Mutations in a minibinder against a UspA domain-containing protein

The target is a UspA domain-containing protein from unclassified Nitrospirota.

Target sequence: MFRTILVPTDFSSCSRKAYDKAAELAVRFDGKIILMTVVDQRILDSAGRLGLGTKRTVEAAALKETKRLFTRFVKALRDRGRIREEAIVFGAPDAEIAKKAREIRADLIVMGSHGKTGPIDYVLFGSTAEKIVRMTPCPVLTVPL

Starting binder sequence: MIKVTIDPNLKAKPPEGYPDELIIDMDEDGNADIQYTDGIARSNAMVLYRLLRRPIREYRRANPDAGRVRLILFITDDGEMLYTVEPAPPAD

Structure prediction before any mutation:
Amino acid sequence: MFRTILVPTDFSSCSRKAYDKAAELAVRFDGKIILMTVVDQRILDSAGRLGLGTKRTVEAAALKETKRLFTRFVKALRDRGRIREEAIVFGAPDAEIAKKAREIRADLIVMGSHGKTGPIDYVLFGSTAEKIVRMTPCPVLTVPL
Amino acid sequence: MIKVTIDPNLKAKPPEGYPDELIIDMDEDGNADIQYTDGIARSNAMVLYRLLRRPIREYRRANPDAGRVRLILFITDDGEMLYTVEPAPPAD
């Protein structure tokens, strides 16, 4: 029974296909979707070291751009009434996805995959399915392009 | 206008240990062409683009005849980064 489905997204077409599958399941099983993205803190820390801004300004710029992308991505989705939450978190993607899944007691994680070349896309955020599966409390469904 | 392309075979002679890269070509009007390897999440690529516009503008300020400018960012598995800024090749 898939009542609470976590869908990580990086706003790519691959993650859009993952959302579409999650929406199909949510409609079929009368479930809800939590849509999330992770702003990779390692990239922000490195941007700070490169002098692209202070910690505060780099994080603010990242949040602003991520909100824009999120709003645009959601506008194009079907079955938006199934979305209970849209979350932006900062951190290590695999850790934050697993943490969110525990917090919401997710029954399923649905995420995009594009094979070895993008794997994780491979799975999203440079992570492997293996890493995510090891860390999460629930099944993971990967959706290929 | 911003054009975005994901190219898993994008190779600009990266340093050893930098499997991923992002290339920004920007003209003097602010139109951009962004290409990146598929190890970079799209959301992160767009965030990086917003941050990296500043080095491009600084380069253009120091090089007023530059026309189109290319920034090349190289990224490690651990998220460490370095970049260069140079004149862009001619547009197609």

Nothing here is measured in the laboratory: all structures are computed, and each effect is judged by how a prediction model scores the interface.

The first variant, E80L+M81L, is a much poorer predicted binder than the starting design. In the binder's fifth strand, E80 forms a salt bridge with target R49, while M81 lies against target I43, S46, A47 and L50. L80 cannot pair with the arginine, and the shorter L81 keeps only S46 and L50. Either loss could be responsible.

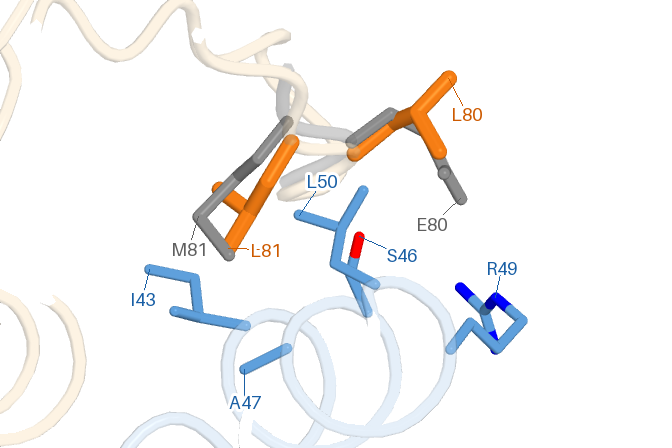
E80L+M81L near target I43, S46, A47, R49 and L50, with old side chains gray, new ones orange and target residues blue. Here and below, any dashes link polar atoms that lie close in one sampled model; the text counts only contacts that most of the models share.

L48D+L51I is far inferior to the starting design by the score. Both leucines belong to the binder's first helix, where L48 meets target I43 and L51 meets target V58. The variant has no reliable placement on the target; a charge facing a nonpolar residue is one plausible cause.

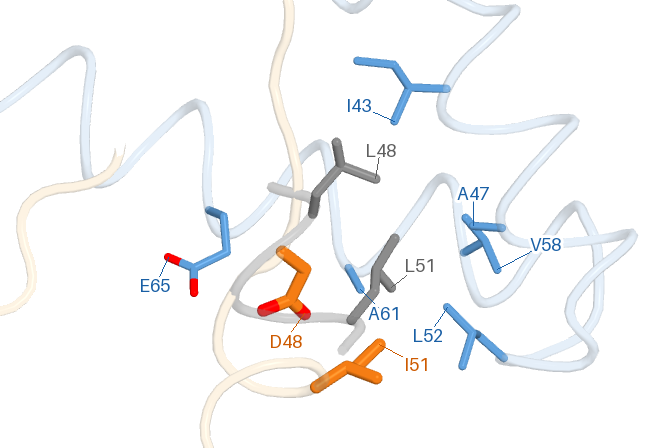
L48D+L51I near target I43 and V58.

L48V+L82A also scores far below the starting design, and its docking is uncertain. Valine may be too short to reach target I43 as L48 does. Binder L82 only grazes target L50, but shrinking it could disturb the binder's own fold.

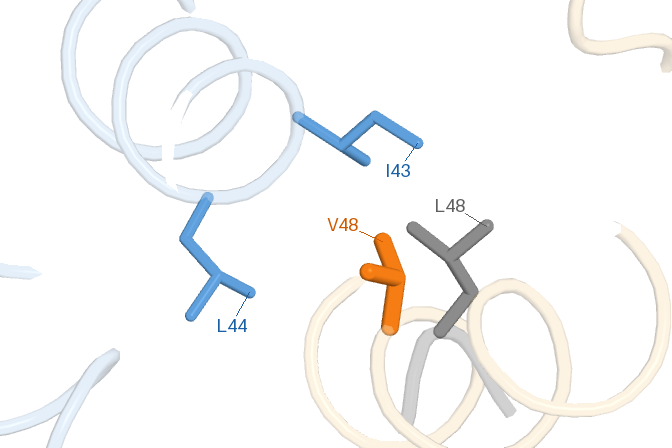
L48V beside target I43 and L44.

With V47T+E80D, predicted binding is much poorer. Binder V47, in the helix, rests on target A62 and E65, whereas the more polar threonine keeps only A62. Nearby, binder A41 and R42 lose contacts with the target. Since D80 retains the salt bridge to target R49, suspicion falls mainly on V47T.

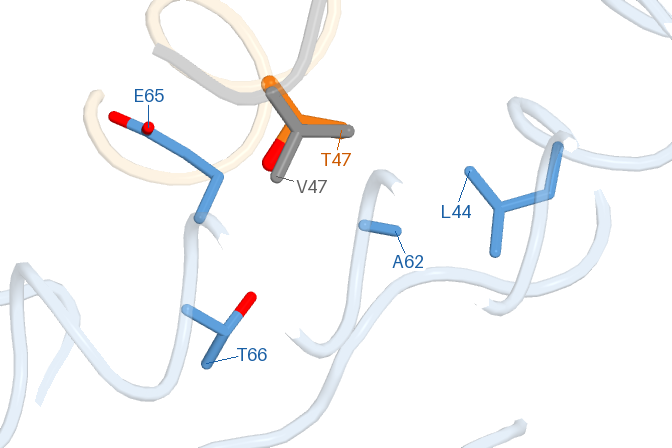
V47T near target A62, E65 and T66.

D38Q+V47K is far inferior by the score and yields no dependable complex. Binder D38, in a loop, originally touches target H114 and hydrogen-bonds to T117. Lysine at 47 may be too long and polar for the valine's place against target A62, although the two effects cannot be separated.

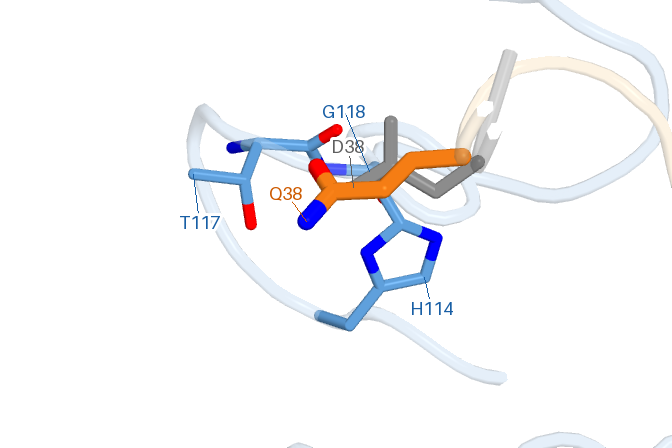
D38Q, overlaid on the earlier design's pose, near target H114 and T117.

N44L+L48I gives a much poorer predicted binder, again without a trustworthy pose. Both original helix residues contact target I43. The replacements are nonpolar, so hydrophobicity alone seems insufficient here, and shape may matter too.

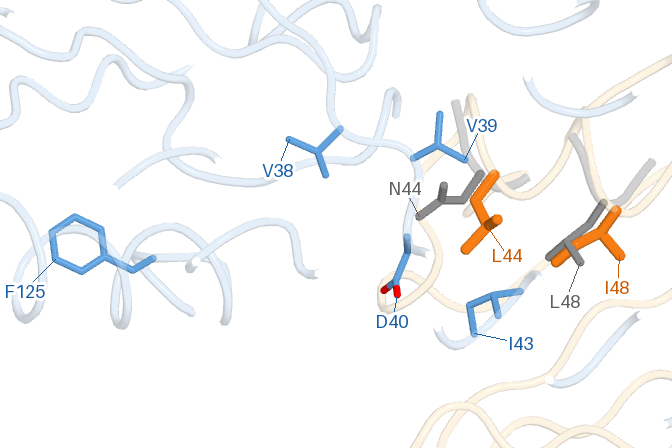
N44L+L48I near target D40 and I43.

By the score, L51H+R54E is far inferior, and the model cannot place it with confidence. The mutations remove the binder leucine facing target V58 and the arginine that lies along target L52 and hydrogen-bonds to its backbone. Glutamate cannot donate that bond, and histidine probably suits the nonpolar patch less well.

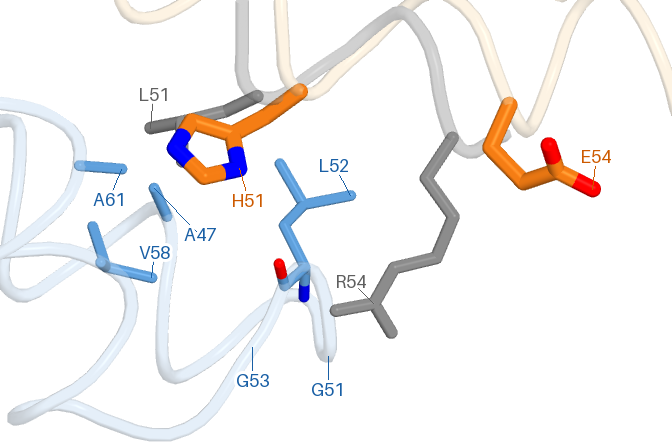
L51H+R54E near target L52 and V58.

E80F+M81E is a poorer predicted binder than the starting design, though less drastically so. F80 trades the salt bridge for packing on target R42, I43 and S46 and backbone hydrogen bonds, while E81 gives up nearly all of the methionine's contacts. The binder shifts, gaining contacts through its N44 but losing those with target F125 and V58. The new contacts apparently do not make up for the old.

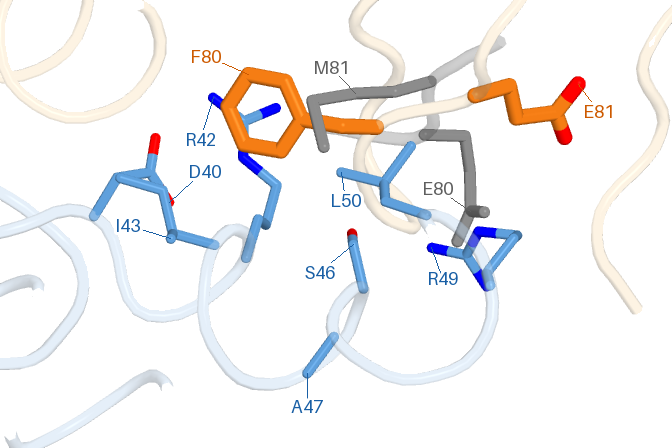
E80F+M81E near target R42, I43, S46, R49 and L50.

R42W+V47T falls far below the starting design by the score. Binder R42, at the start of the helix, contacts target D10 and S12 and makes a backbone hydrogen bond to D10. Tryptophan lies instead on target F11 and L69, without that bond. T47 again loses target E65, so the tryptophan cannot be blamed alone.

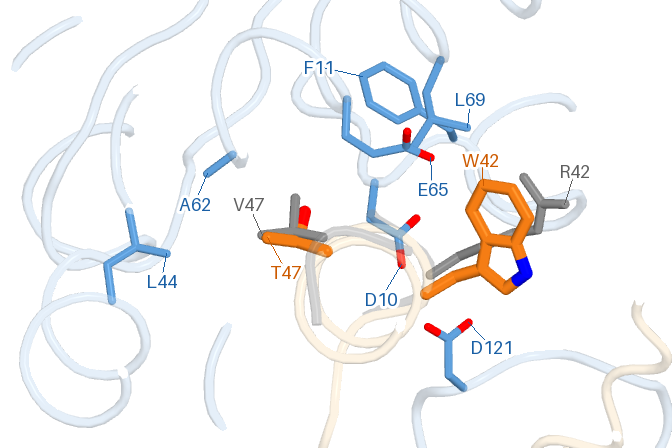
R42W+V47T near target D10, F11, A62, E65 and L69.

I6R+N44D is superior by the score and becomes the current lead. In the binder's first strand, I6 has no lasting target contact, whereas R6 packs against target H114 and hydrogen-bonds to it. D44 keeps the contact with target I43 but sits near the like charge of target D40, so its contacts offer no clear reason for a gain.

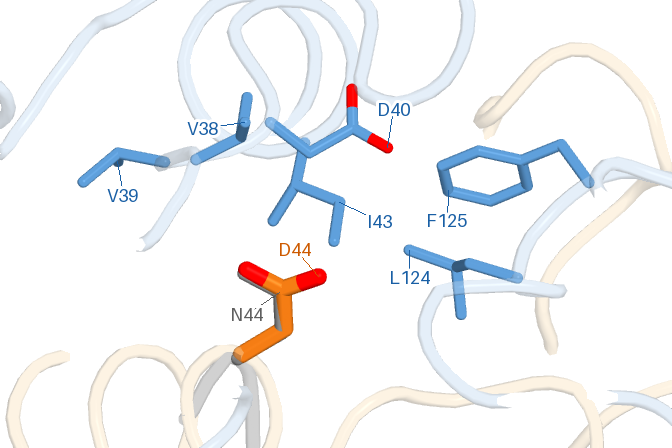
N44D near target D40 and I43.

R6M+D77L scores about level with the current lead and is not kept. M6 loses target H114. In a binder loop, L77 makes a backbone hydrogen bond to target R42, which D77 only brushes in the lead, and binder M81 gains contacts. Either these changes offset one another or the R6 contact matters little.

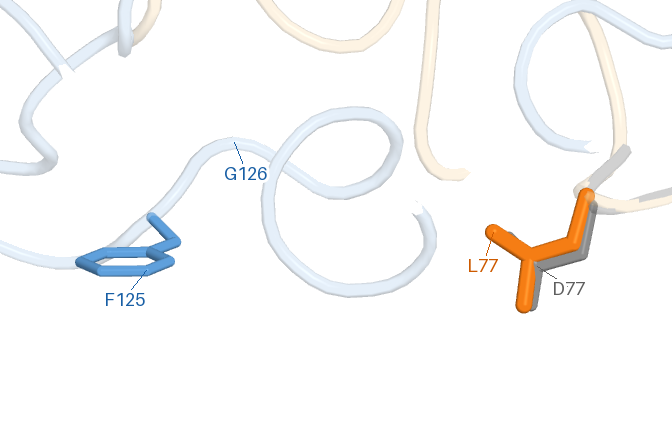
D77L near target F125 and G126.

S43V+T76I leaves predicted binding essentially unchanged, and the lead stands. Like the serine, binder V43 touches target D10 and F11 and bonds to D10 backbone to backbone, which suggests that the hydroxyl is dispensable. Binder I76 loses only a marginal contact with target F125.

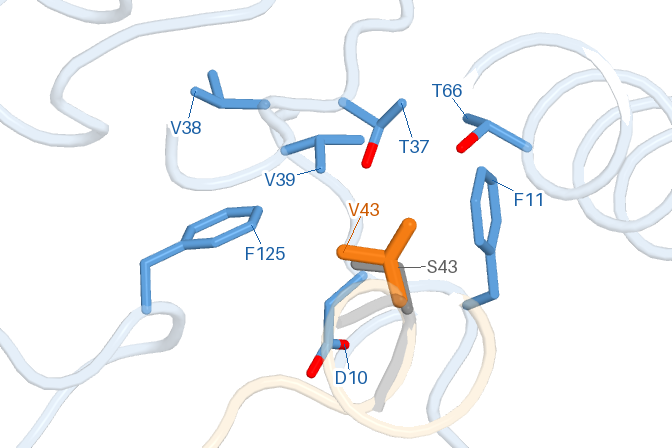
S43V near target D10 and F11.

R6A+D77E is neither better nor poorer as a predicted binder, and is set aside. A6 cannot reach target H114, while E77 makes a backbone hydrogen bond to target R42. Leucine makes the same bond, so it appears to need no particular side chain.

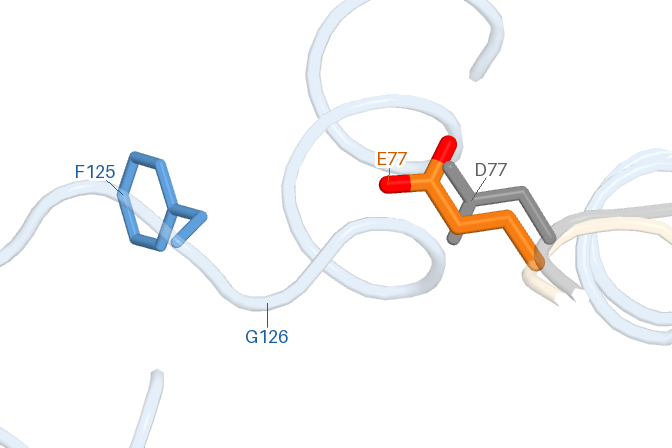
D77E near target F125 and G126.

R6E+L48E is far inferior to the current lead by the score, with no reliable docking. Binder contacts from R6 to target H114 and from L48 to target I43 are both at stake. Methionine and alanine are tolerated at 6, making L48E the likelier cause, though E6 might also be repelled by target D10.

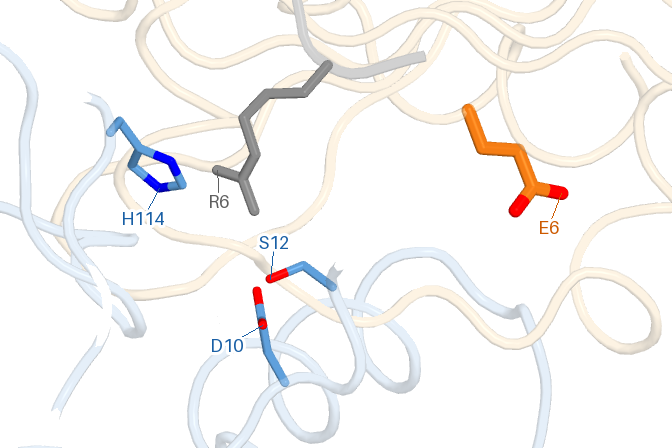
R6E, overlaid on the earlier design's pose, near target D10, S12 and H114.

For S43W+M81Y, predicted binding is much poorer and the pose is unresolved. Binder S43 sits close against target D10 and F11, and M81 against target S46, A47 and L50. Large aromatic rings may overfill either site.

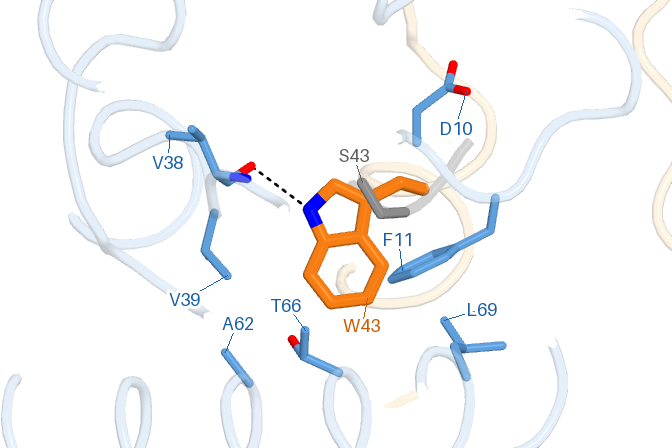
S43W near target D10 and F11.

R42F+G79A is a better predicted binder and becomes the current lead. Binder F42 preserves the backbone hydrogen bond to target D10 and the packing on D10 and S12, and now packs on F11, where arginine offered a hydrogen bond to the backbone. In the fifth strand, A79 keeps its backbone bond to target S46 and adds contacts with target R42 and I43. Binder L51 also gains target L52. Added nonpolar packing plausibly explains the gain, but neither mutation is tested alone.

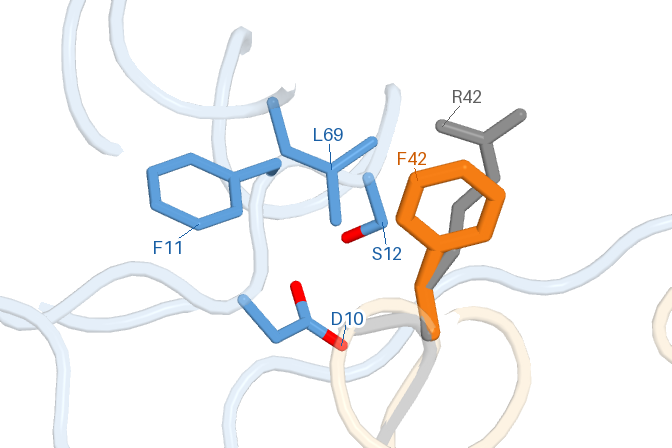
R42F near target D10, F11, S12 and L69.

E21V+D38P is comparable to the current lead by the score and is not adopted. Binder position 21 has no stable target contact with either residue. P38 loses target H114 and only skims T117, and binder L51 loses target L52, all at little apparent cost.

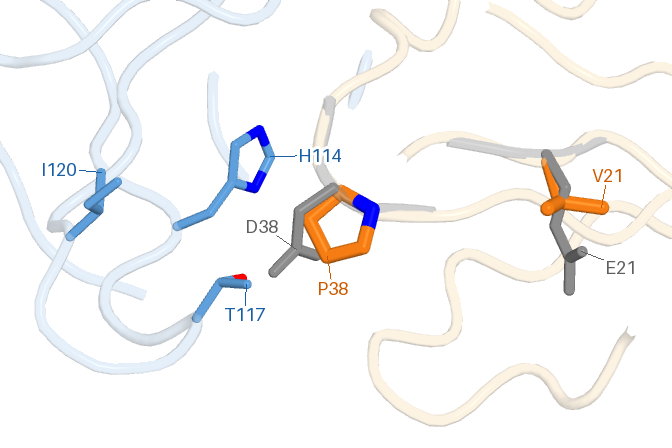
E21V+D38P, with target H114, T117 and I120.

D38P+V47I makes no appreciable difference to predicted binding, so the lead remains. Proline again gives up target H114. Binder I47 holds both target A62 and E65, as valine does, consistent with a site that prefers branched hydrocarbon side chains to threonine or lysine.

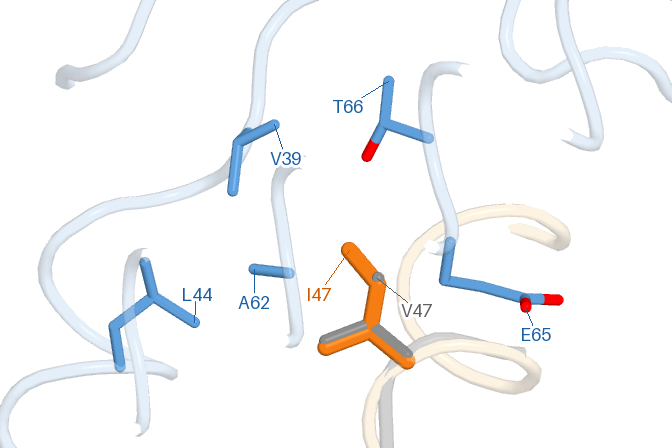
V47I near target A62, E65 and T66.

R6L+D38A roughly matches the current lead by the score and is not retained. L6 loses the salt bridge that R6 makes with target D10 in this lead, and both mutated positions lose target H114. A38 forms a backbone-to-backbone hydrogen bond with target K116 instead. This edge of the interface seems forgiving.

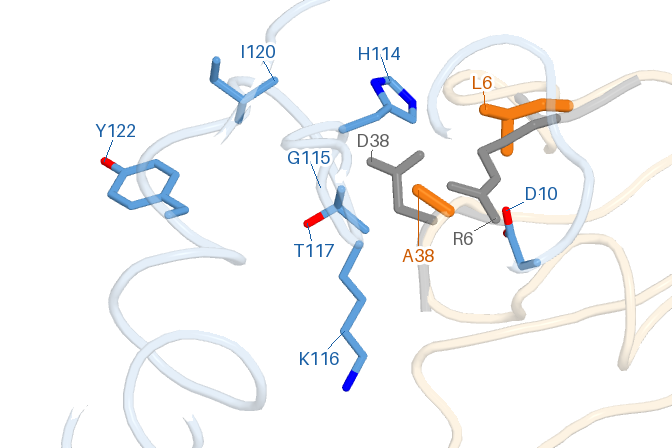
R6L+D38A near target D10, H114 and K116.

The best design overall is I6R+R42F+N44D+G79A, a better predicted binder than the start, with a confidently modelled interface.

Final binder sequence: MIKVTRDPNLKAKPPEGYPDELIIDMDEDGNADIQYTDGIAFSDAMVLYRLLRRPIREYRRANPDAGRVRLILFITDDAEMLYTVEPAPPAD

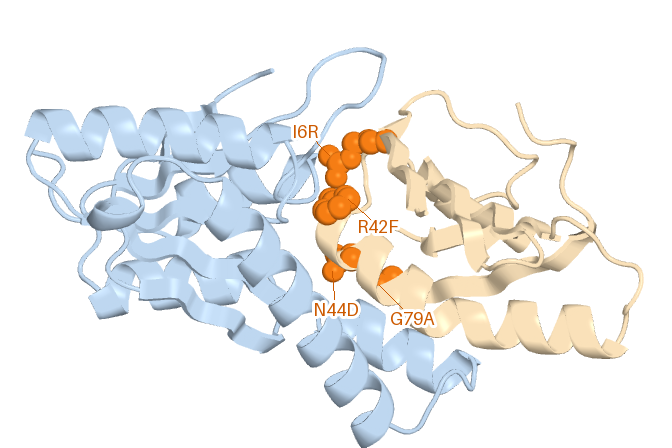
The final complex, with the target pale blue, the binder pale orange and side chains that differ from the start as orange spheres.

The predictions favor a binder whose helix is anchored at target D10 and F11 and presents nonpolar side chains along the target's helical surface. They favor phenylalanine at binder 42, a small residue such as serine or valine at 43, valine or isoleucine at 47 against target A62 and E65, and leucines at 48 and 51 against target I43 and V58. On the strand, they favor alanine at 79, an acid at 80 facing target R49, and methionine at 81 over target S46, A47 and L50. Aspartate at 44 is accepted despite target D40, and binder positions 6, 38 and 77 tolerate several side chains.

The predictions argue against replacing binder L48, L51 or M81, even with similar residues, against polar residues at 47, and against great bulk at 43. Because every variant carries two mutations, these preferences are inferences rather than isolated effects.